Scientist: The target is a bacterial arsenical resistance operon repressor.

Its sequence: MEQFAQIFKSLSDPIRLRIVMLLQNEGELCVCDLMAVLGLPQSTVSRHLAYLKRNGWVSDRRQGIWMKYRVSSDCSPLCTDLMKSLLRHAAESHEAERDRSSLESFLKAKSRPCQ

The starting antibody Fv: VH: EVQLVESGGGLVQPGGSLRLSCAASGFTFSDYGMNWVRQAPGKGLEWVGEINKKSENYTTHYAESVKGRFTISRDDSKNSLYLQMNSLKTEDTAVYYCARLNGKYEGPYYYNFYFDPWGQGTTVTVSS VL: DIVMTQTPLSLSVTPGQPASISCKSSQSLLYFDGRNYVNWVLQKPGQSPQRLIYEASNRFSGVPDRFSGSGSGTDFTLKISRVEAEDVGVYYCMQVYTDTTFGQGTKLEIK

Backbone model:
Amino acid sequence: MEQFAQIFKSLSDPIRLRIVMLLQNEGELCVCDLMAVLGLPQSTVSRHLAYLKRNGWVSDRRQGIWMKYRVSSDCSPLCTDLMKSLLRHAAESHEAERDRSSLESFLKAKSRPCQ
Amino acid sequence: EVQLVESGGGLVQPGGSLRLSCAASGFTFSDYGMNWVRQAPGKGLEWVGEINKKSENYTTHYAESVKGRFTISRDDSKNSLYLQMNSLKTEDTAVYYCARLNGKYEGPYYYNFYFDPWGQGTTVTVSS
Amino acid sequence: DIVMTQTPLSLSVTPGQPASISCKSSQSLLYFDGRNYVNWVLQKPGQSPQRLIYEASNRFSGVPDRFSGSGSGTDFTLKISRVEAEDVGVYYCMQVYTDTTFGQGTKLEIK
Repeated sequence: MEQFAQIFKSLSDPIRLRIVMLLQNEGELCVCDLMAVLGLPQSTVSRHLAYLKRNGWVSDRRQGIWMKYRVSSDCSPLCTDLMKSLLRHAAESHEAERDRSSLESFLKAKSRPCQ
Repeated sequence: EVQLVESGGGLVQPGGSLRLSCAASGFTFSDYGMNWVRQAPGKGLEWVGEINKKSENYTTHYAESVKGRFTISRDDSKNSLYLQMNSLKTEDTAVYYCARLNGKYEGPYYYNFYFDPWGQGTTVTVSS
Repeated sequence: DIVMTQTPLSLSVTPGQPASISCKSSQSLLYFDGRNYVNWVLQKPGQSPQRLIYEASNRFSGVPDRFSGSGSGTDFTLKISRVEAEDVGVYYCMQVYTDTTFGQGTKLEIK
């Protein structure tokens, strides 16, 4: 029961919900992308990513000098089902649509991988 | 002494396969990312690809010119880096170097990022 | 990919005279931490590449102080204040900001 509780607890924060949604929609992002869209400091974004990584929601890889994040391909069956439910219901949210639109605009205007 | 020694080069026909090795000594191999760099005769250096360290989940990245044909792997218990080369072409003829990646993490990025040491190279000739 | 363009591709220098090599990147390599993520390596005849300068301007231990790196953003320069016979070889700039790419190399010869 502890493992299941940690999976649900990971989603009990608005910032972490937005991060997971952004990563799922785009596939892979670095901290600077998330900072720009969320309007949050690096330390806050990194702390939430570390939490999500510890609990199996996200994985990272290094490319160049940057750490990049994605929704983990090894996410448990419960994590996968929760993600599907989140995507289905959160598409109705103004915040999710705003985040998706903001990310799309940011990535199109972006001239460098990260800053 | 920190050292990298490549081996496994040789003559191979187009379409053939070859596996290169890089033996590491003098440092904790699992703490470092590793790279392959090649140099065609009379040409400049070309990055082939990388394999990240254990703490970065051994992820790999490849130059477009070799993607799908080359596979980088490592065995930390043997302090060894490998390059499996398949579907070889004449333009793969080169000296192949391994290089250790250095870097310090200061989230969310790395600094002091450079290759040191480099191996002495092993020659691959792809010819009919 | 970030393209690194070196000029000149070859130069001949009289011993004791200065040399200058330019490297231009297709994108800025300056991060807001003040660091430029470009390195210089030297390949002497018959040898493997060796480290020379990191983060645009920092010499590695054992590199003579006649070597200096400068530049920021997209424009970088390697200078040798007084060329010696042992300096012959091919000089490469390389970016490490994303996946690594190299300049074409600059061959330095003694005239």

Where does the antibody sit?

Colleague: Mainly on two strands and their connecting turn, from S59 to Y69, plus nearby helices and the tail around R112. Target residues go unprefixed, while H: and L: mark the antibody's heavy and light chains, each numbered sequentially. All structures and mutation effects here come from computation, not measurement.

Scientist: What about G to Q at position H:107 with F to D at H:113?

Colleague: The glycine grazes Q42, and the phenylalanine lies against R62, G64 and I65. This mutant ranks worse, with no reliable pose. Placing a charge beside I65 may be costly, though either mutation could be responsible.

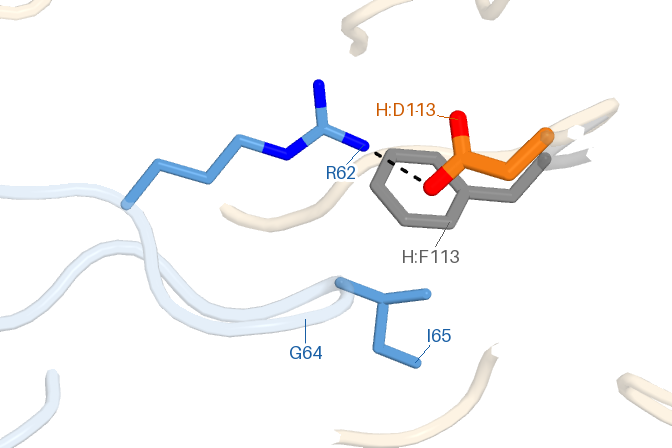
F to D at H:113 near R62, G64 and I65, with the old side chain gray, the new orange and target residues blue. Dashes in these pictures mark polar contacts in a single prediction; a bond that most other predictions lack is treated as absent in the text.

Scientist: And Y to T at position H:109?

Colleague: The tyrosine rests on I65 and W66. Replacing it is predicted to be harmless, though no gain. Threonine reaches both residues, so the ring seems dispensable.

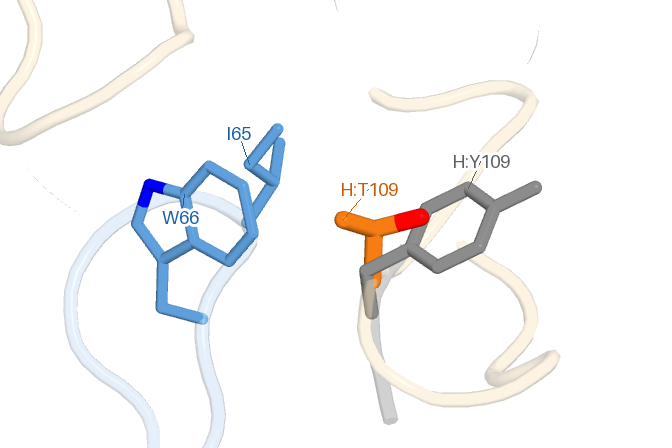
Y to T at H:109, beside I65 and W66.

Scientist: How does F to M at position L:32 fare?

Colleague: That phenylalanine leans on Q115. The ranking hardly moves, so the incumbent stays. Methionine only brushes Q115, suggesting this contact matters little.

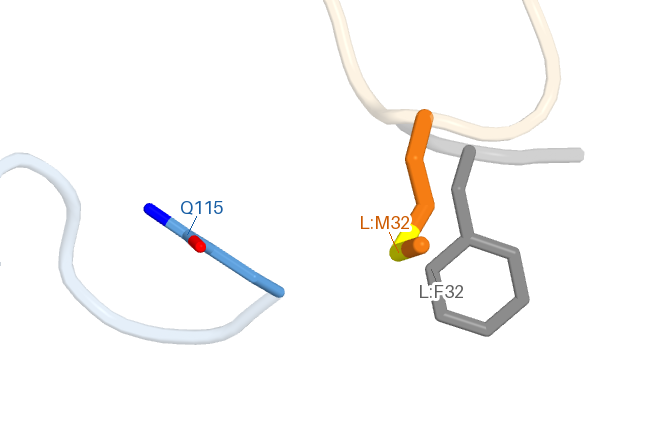
F to M at L:32, beside Q115.

Scientist: Suppose we pair Y to R at position L:37 with D to S at L:99.

Colleague: The tyrosine touches I65, and the aspartate hydrogen-bonds to Q63. The calculation disfavors the pair. Without a dependable pose, I can only guess that arginine suits hydrophobic I65 poorly.

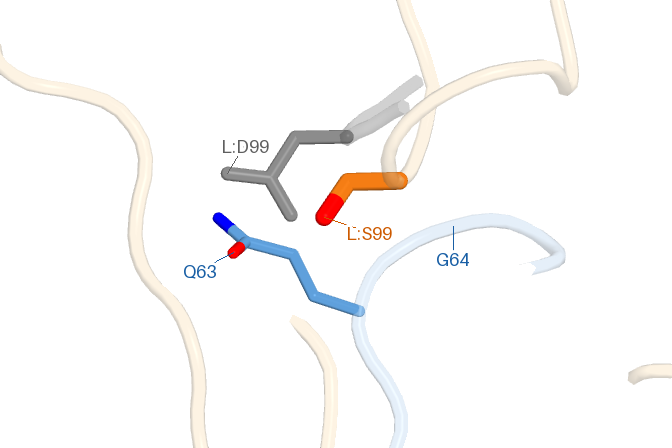
D to S at L:99, overlaid on the earlier pose near Q63 and G64.

Scientist: What of G to D at position H:33 with E to H at H:56?

Colleague: The glycine has no stable contact, while the glutamate forms a salt bridge with R62. This mutant ranks far better and becomes the incumbent. H:D33 now pairs with R62, and H:H56 hydrogen-bonds to D60 and touches M67. The H:S55 backbone gains a bond to K53, though a few contacts elsewhere disappear. Plausibly, relocating the acid keeps R62 paired while easing repulsion near D60, but the credit is joint.

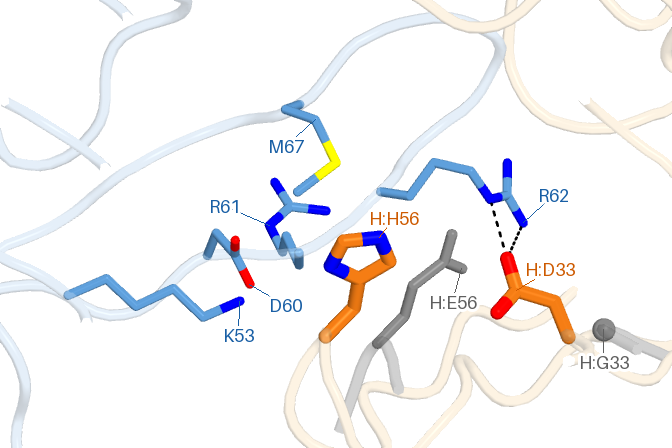
G to D at H:33 and E to H at H:56, among D60, R62 and M67.

Scientist: From there, what about H to E at position H:56 with T to K at H:59?

Colleague: The histidine engages D60 and M67, and the threonine sits against R61. The mutant is expected to be a far weaker binder and cannot be placed reliably. Like charges may repel at both spots: glutamate near D60, lysine near R61.

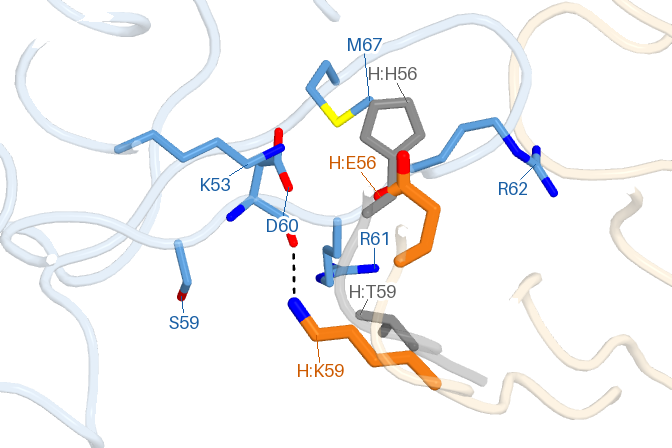
H to E at H:56 and T to K at H:59, near D60, R61 and M67.

Scientist: Consider S to T at position L:28, Y to S at L:37, Y to H at L:97 and D to S at L:99.

Colleague: In order, the originals skim R112, touch I65, engage I65, W66 and R112, and bond to Q63. The set ranks about level and is not kept. Several contacts fade, but L:H97 retains the backbone bond to I65 and L:T98 adds one to G64, perhaps compensating.

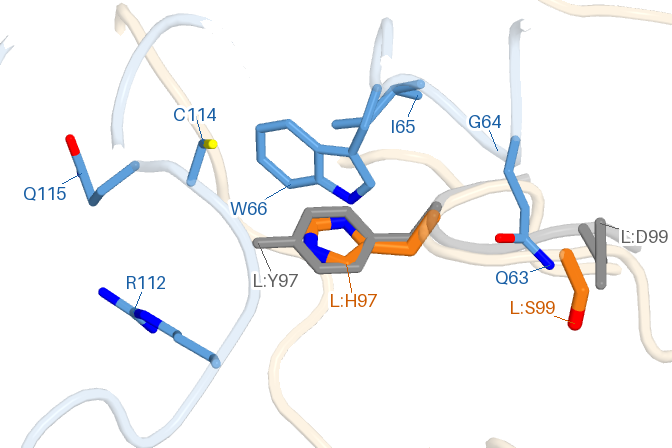
Y to H at L:97 and D to S at L:99, around Q63, G64, I65 and W66.

Scientist: And S to M at position H:55?

Colleague: The serine bonds to K53 through its backbone. The calculation is indifferent, leaving the incumbent in place. Methionine makes the same bond, which probably explains the tolerance.

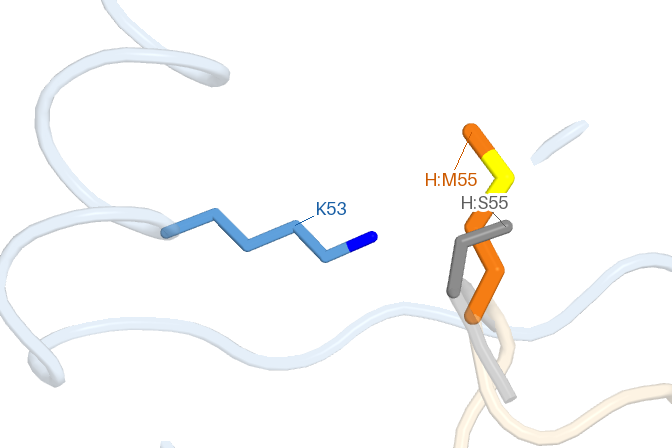
S to M at H:55, beside K53.

Scientist: What happens with E to W at position H:50, S to D at L:28, L to Q at L:30 and F to H at L:32?

Colleague: The glutamate forms a salt bridge with R62, and the light-chain residues lie along R112 and Q115. Together the mutations are expected to hurt. Tryptophan settles against Q63, which loses its contacts with L:D99. L:D28 gains a salt bridge to R112, apparently too little to offset the losses at R62 and Q63.

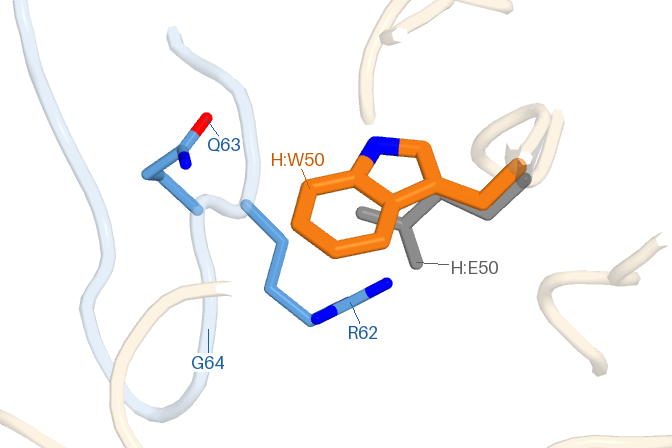
E to W at H:50, near R62, Q63 and G64.

Scientist: Take N to Y at position H:52, T to Q at H:59, F to I at H:113 and F to T at L:32.

Colleague: The asparagine bonds to R62's backbone, the threonine touches R61, and the phenylalanines meet the turn and Q115 respectively. This mutant ranks far worse. No trustworthy pose emerges, so crowding by the bulky tyrosine is only one possibility.

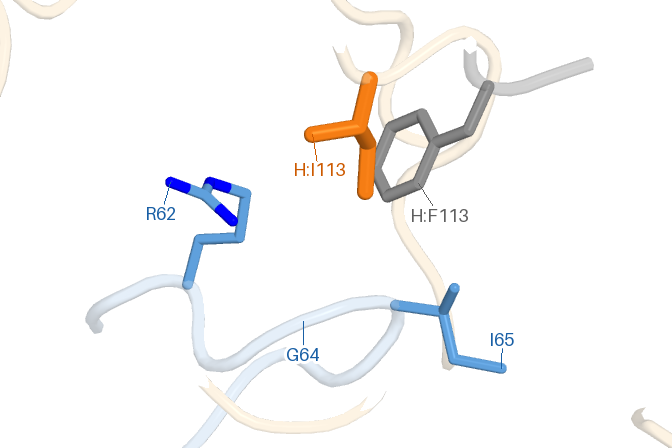
F to I at H:113, near R62, G64 and I65.

Scientist: What does H to G at position H:56 do alone?

Colleague: It removes the ring that meets D60 and M67, and the calculation strongly disfavors it. Glycine scarcely reaches D60 and R61, while H:S55 loses its bond to K53 and H:N52 its packing against R62. The histidine therefore seems both to grip the target and to steady its own loop.

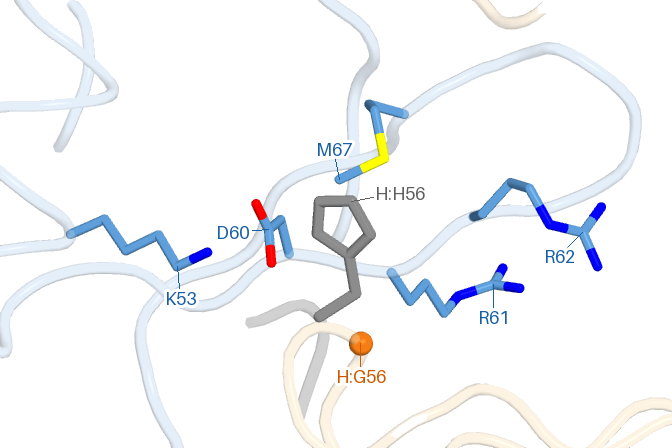
H to G at H:56, with K53, D60, R62 and M67.

Scientist: How about N to Y at position H:52, S to N at H:55, T to E at H:59 and Y to I at H:110?

Colleague: The first three contact R62, K53 and R61 respectively, while H:Y110 lies across R62, I65 and M67. The combination is predicted to be very harmful and yields no credible pose. Tyrosine at H:52 is again a suspect, but so is losing the H:110 ring.

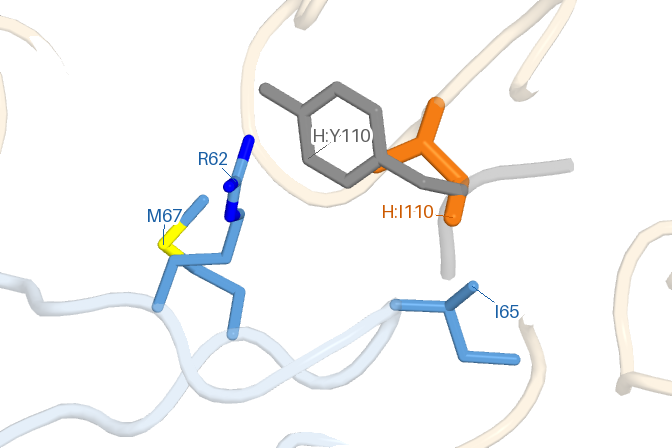
Y to I at H:110, near R62, I65 and M67.

Scientist: And P to G at position H:108?

Colleague: The proline rests against V31. Glycine is expected to help, and it is carried forward. It forms a backbone hydrogen bond with M67, while H:E106 and H:Y109 gain contacts with Q42. Proline makes that M67 bond in some other designs, so the likely benefit is flexibility that lets the loop settle.

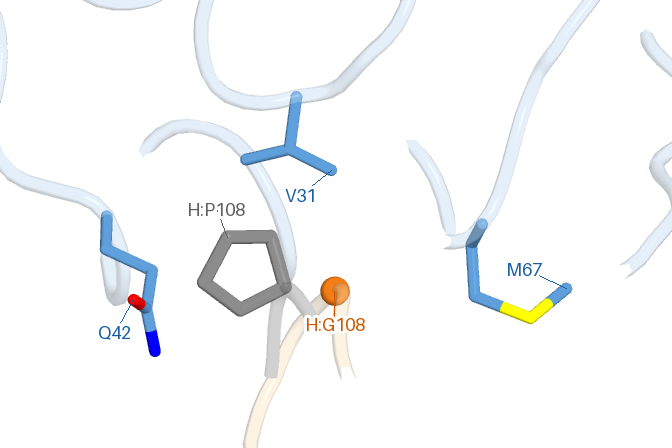
P to G at H:108, with V31, Q42 and M67.

Scientist: What about Y to F at position H:105 with Y to D at H:110?

Colleague: Both tyrosines touch M67, and H:Y110 also meets R62 and bonds to I65's backbone. The mutant ranks worse. H:F105 makes only glancing contact, H:D110 makes none that lasts, and the loop loses backbone bonds to Q42 and M67. Removing the H:110 ring is the likelier cause, though it is not isolated.

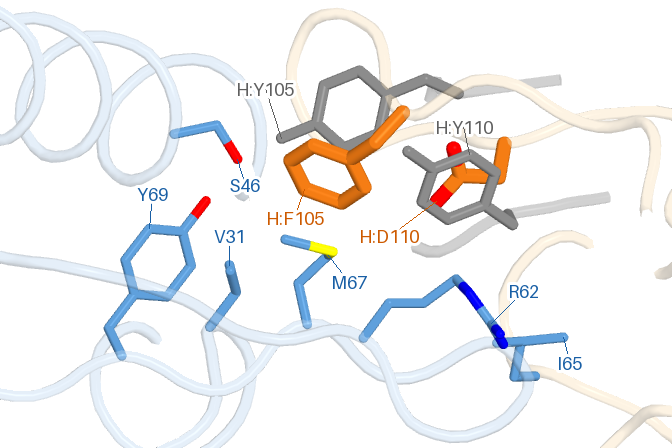
Y to F at H:105 and Y to D at H:110, around R62, I65 and M67.

Scientist: And E to D at position H:106, F to L at H:113, F to M at L:32 and V to I at L:96?

Colleague: The glutamate's backbone bonds to Q42, H:F113 covers R62, G64 and I65, L:F32 touches Q115, and the valine grazes the turn. The calculation favors this set, making it the incumbent. H:D106 and L:I96 behave like their predecessors, and L:M32 just skims Q115. H:L113 keeps only I65, while H:L101 now reaches R62. Repacking there may help, but no single mutation can claim the gain.

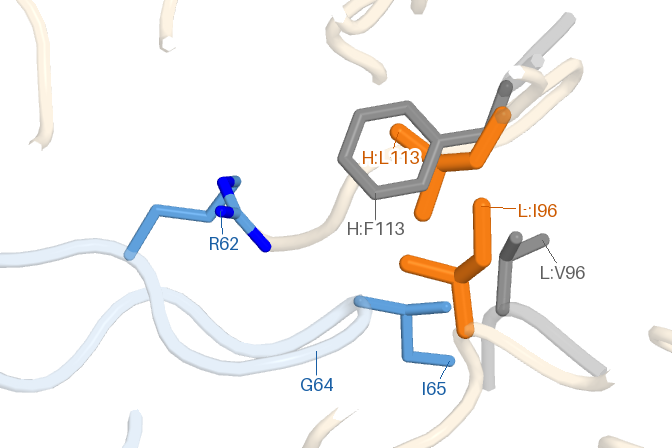
F to L at H:113 and V to I at L:96, near R62, G64 and I65.

Scientist: Which design comes out best overall?

Colleague: That one, which ranks far better than the start and has a confidently predicted interface. It carries H:D33, H:H56, H:D106, H:G108, H:L113, L:M32 and L:I96.

Its sequence: VH: EVQLVESGGGLVQPGGSLRLSCAASGFTFSDYDMNWVRQAPGKGLEWVGEINKKSHNYTTHYAESVKGRFTISRDDSKNSLYLQMNSLKTEDTAVYYCARLNGKYDGGYYYNLYFDPWGQGTTVTVSS VL: DIVMTQTPLSLSVTPGQPASISCKSSQSLLYMDGRNYVNWVLQKPGQSPQRLIYEASNRFSGVPDRFSGSGSGTDFTLKISRVEAEDVGVYYCMQIYTDTTFGQGTKLEIK

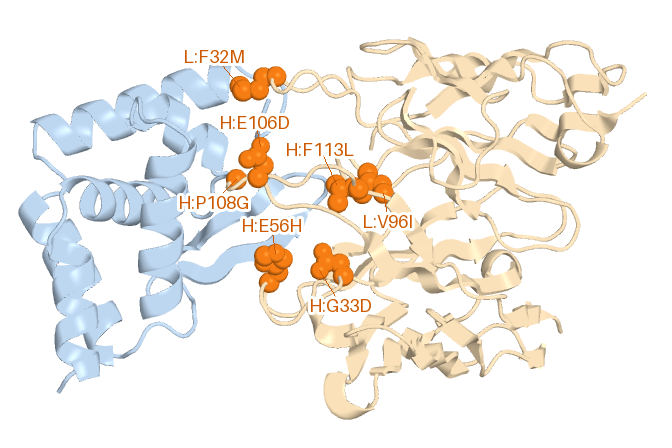
The final complex, with the target pale blue, the binder pale orange and side chains that differ from the start as orange spheres.

Scientist: So what does this target want from a binder?

Colleague: The predictions favor a heavy-chain grip on D60 through M67. That means acids at H:33 and H:50 for R62, histidine at H:56 for D60 and M67, and flexible glycine at H:108. Combined mutants also point, less certainly, to small neutral polar residues at H:52 and H:59, tyrosine at H:110, and a hydrophobic residue such as leucine at H:113 against I65. H:55, H:109 and several light-chain positions look more forgiving. The calculations argue against putting charges beside I65, setting like charges against D60 or R61, and trading an R62 salt bridge for one at the tail.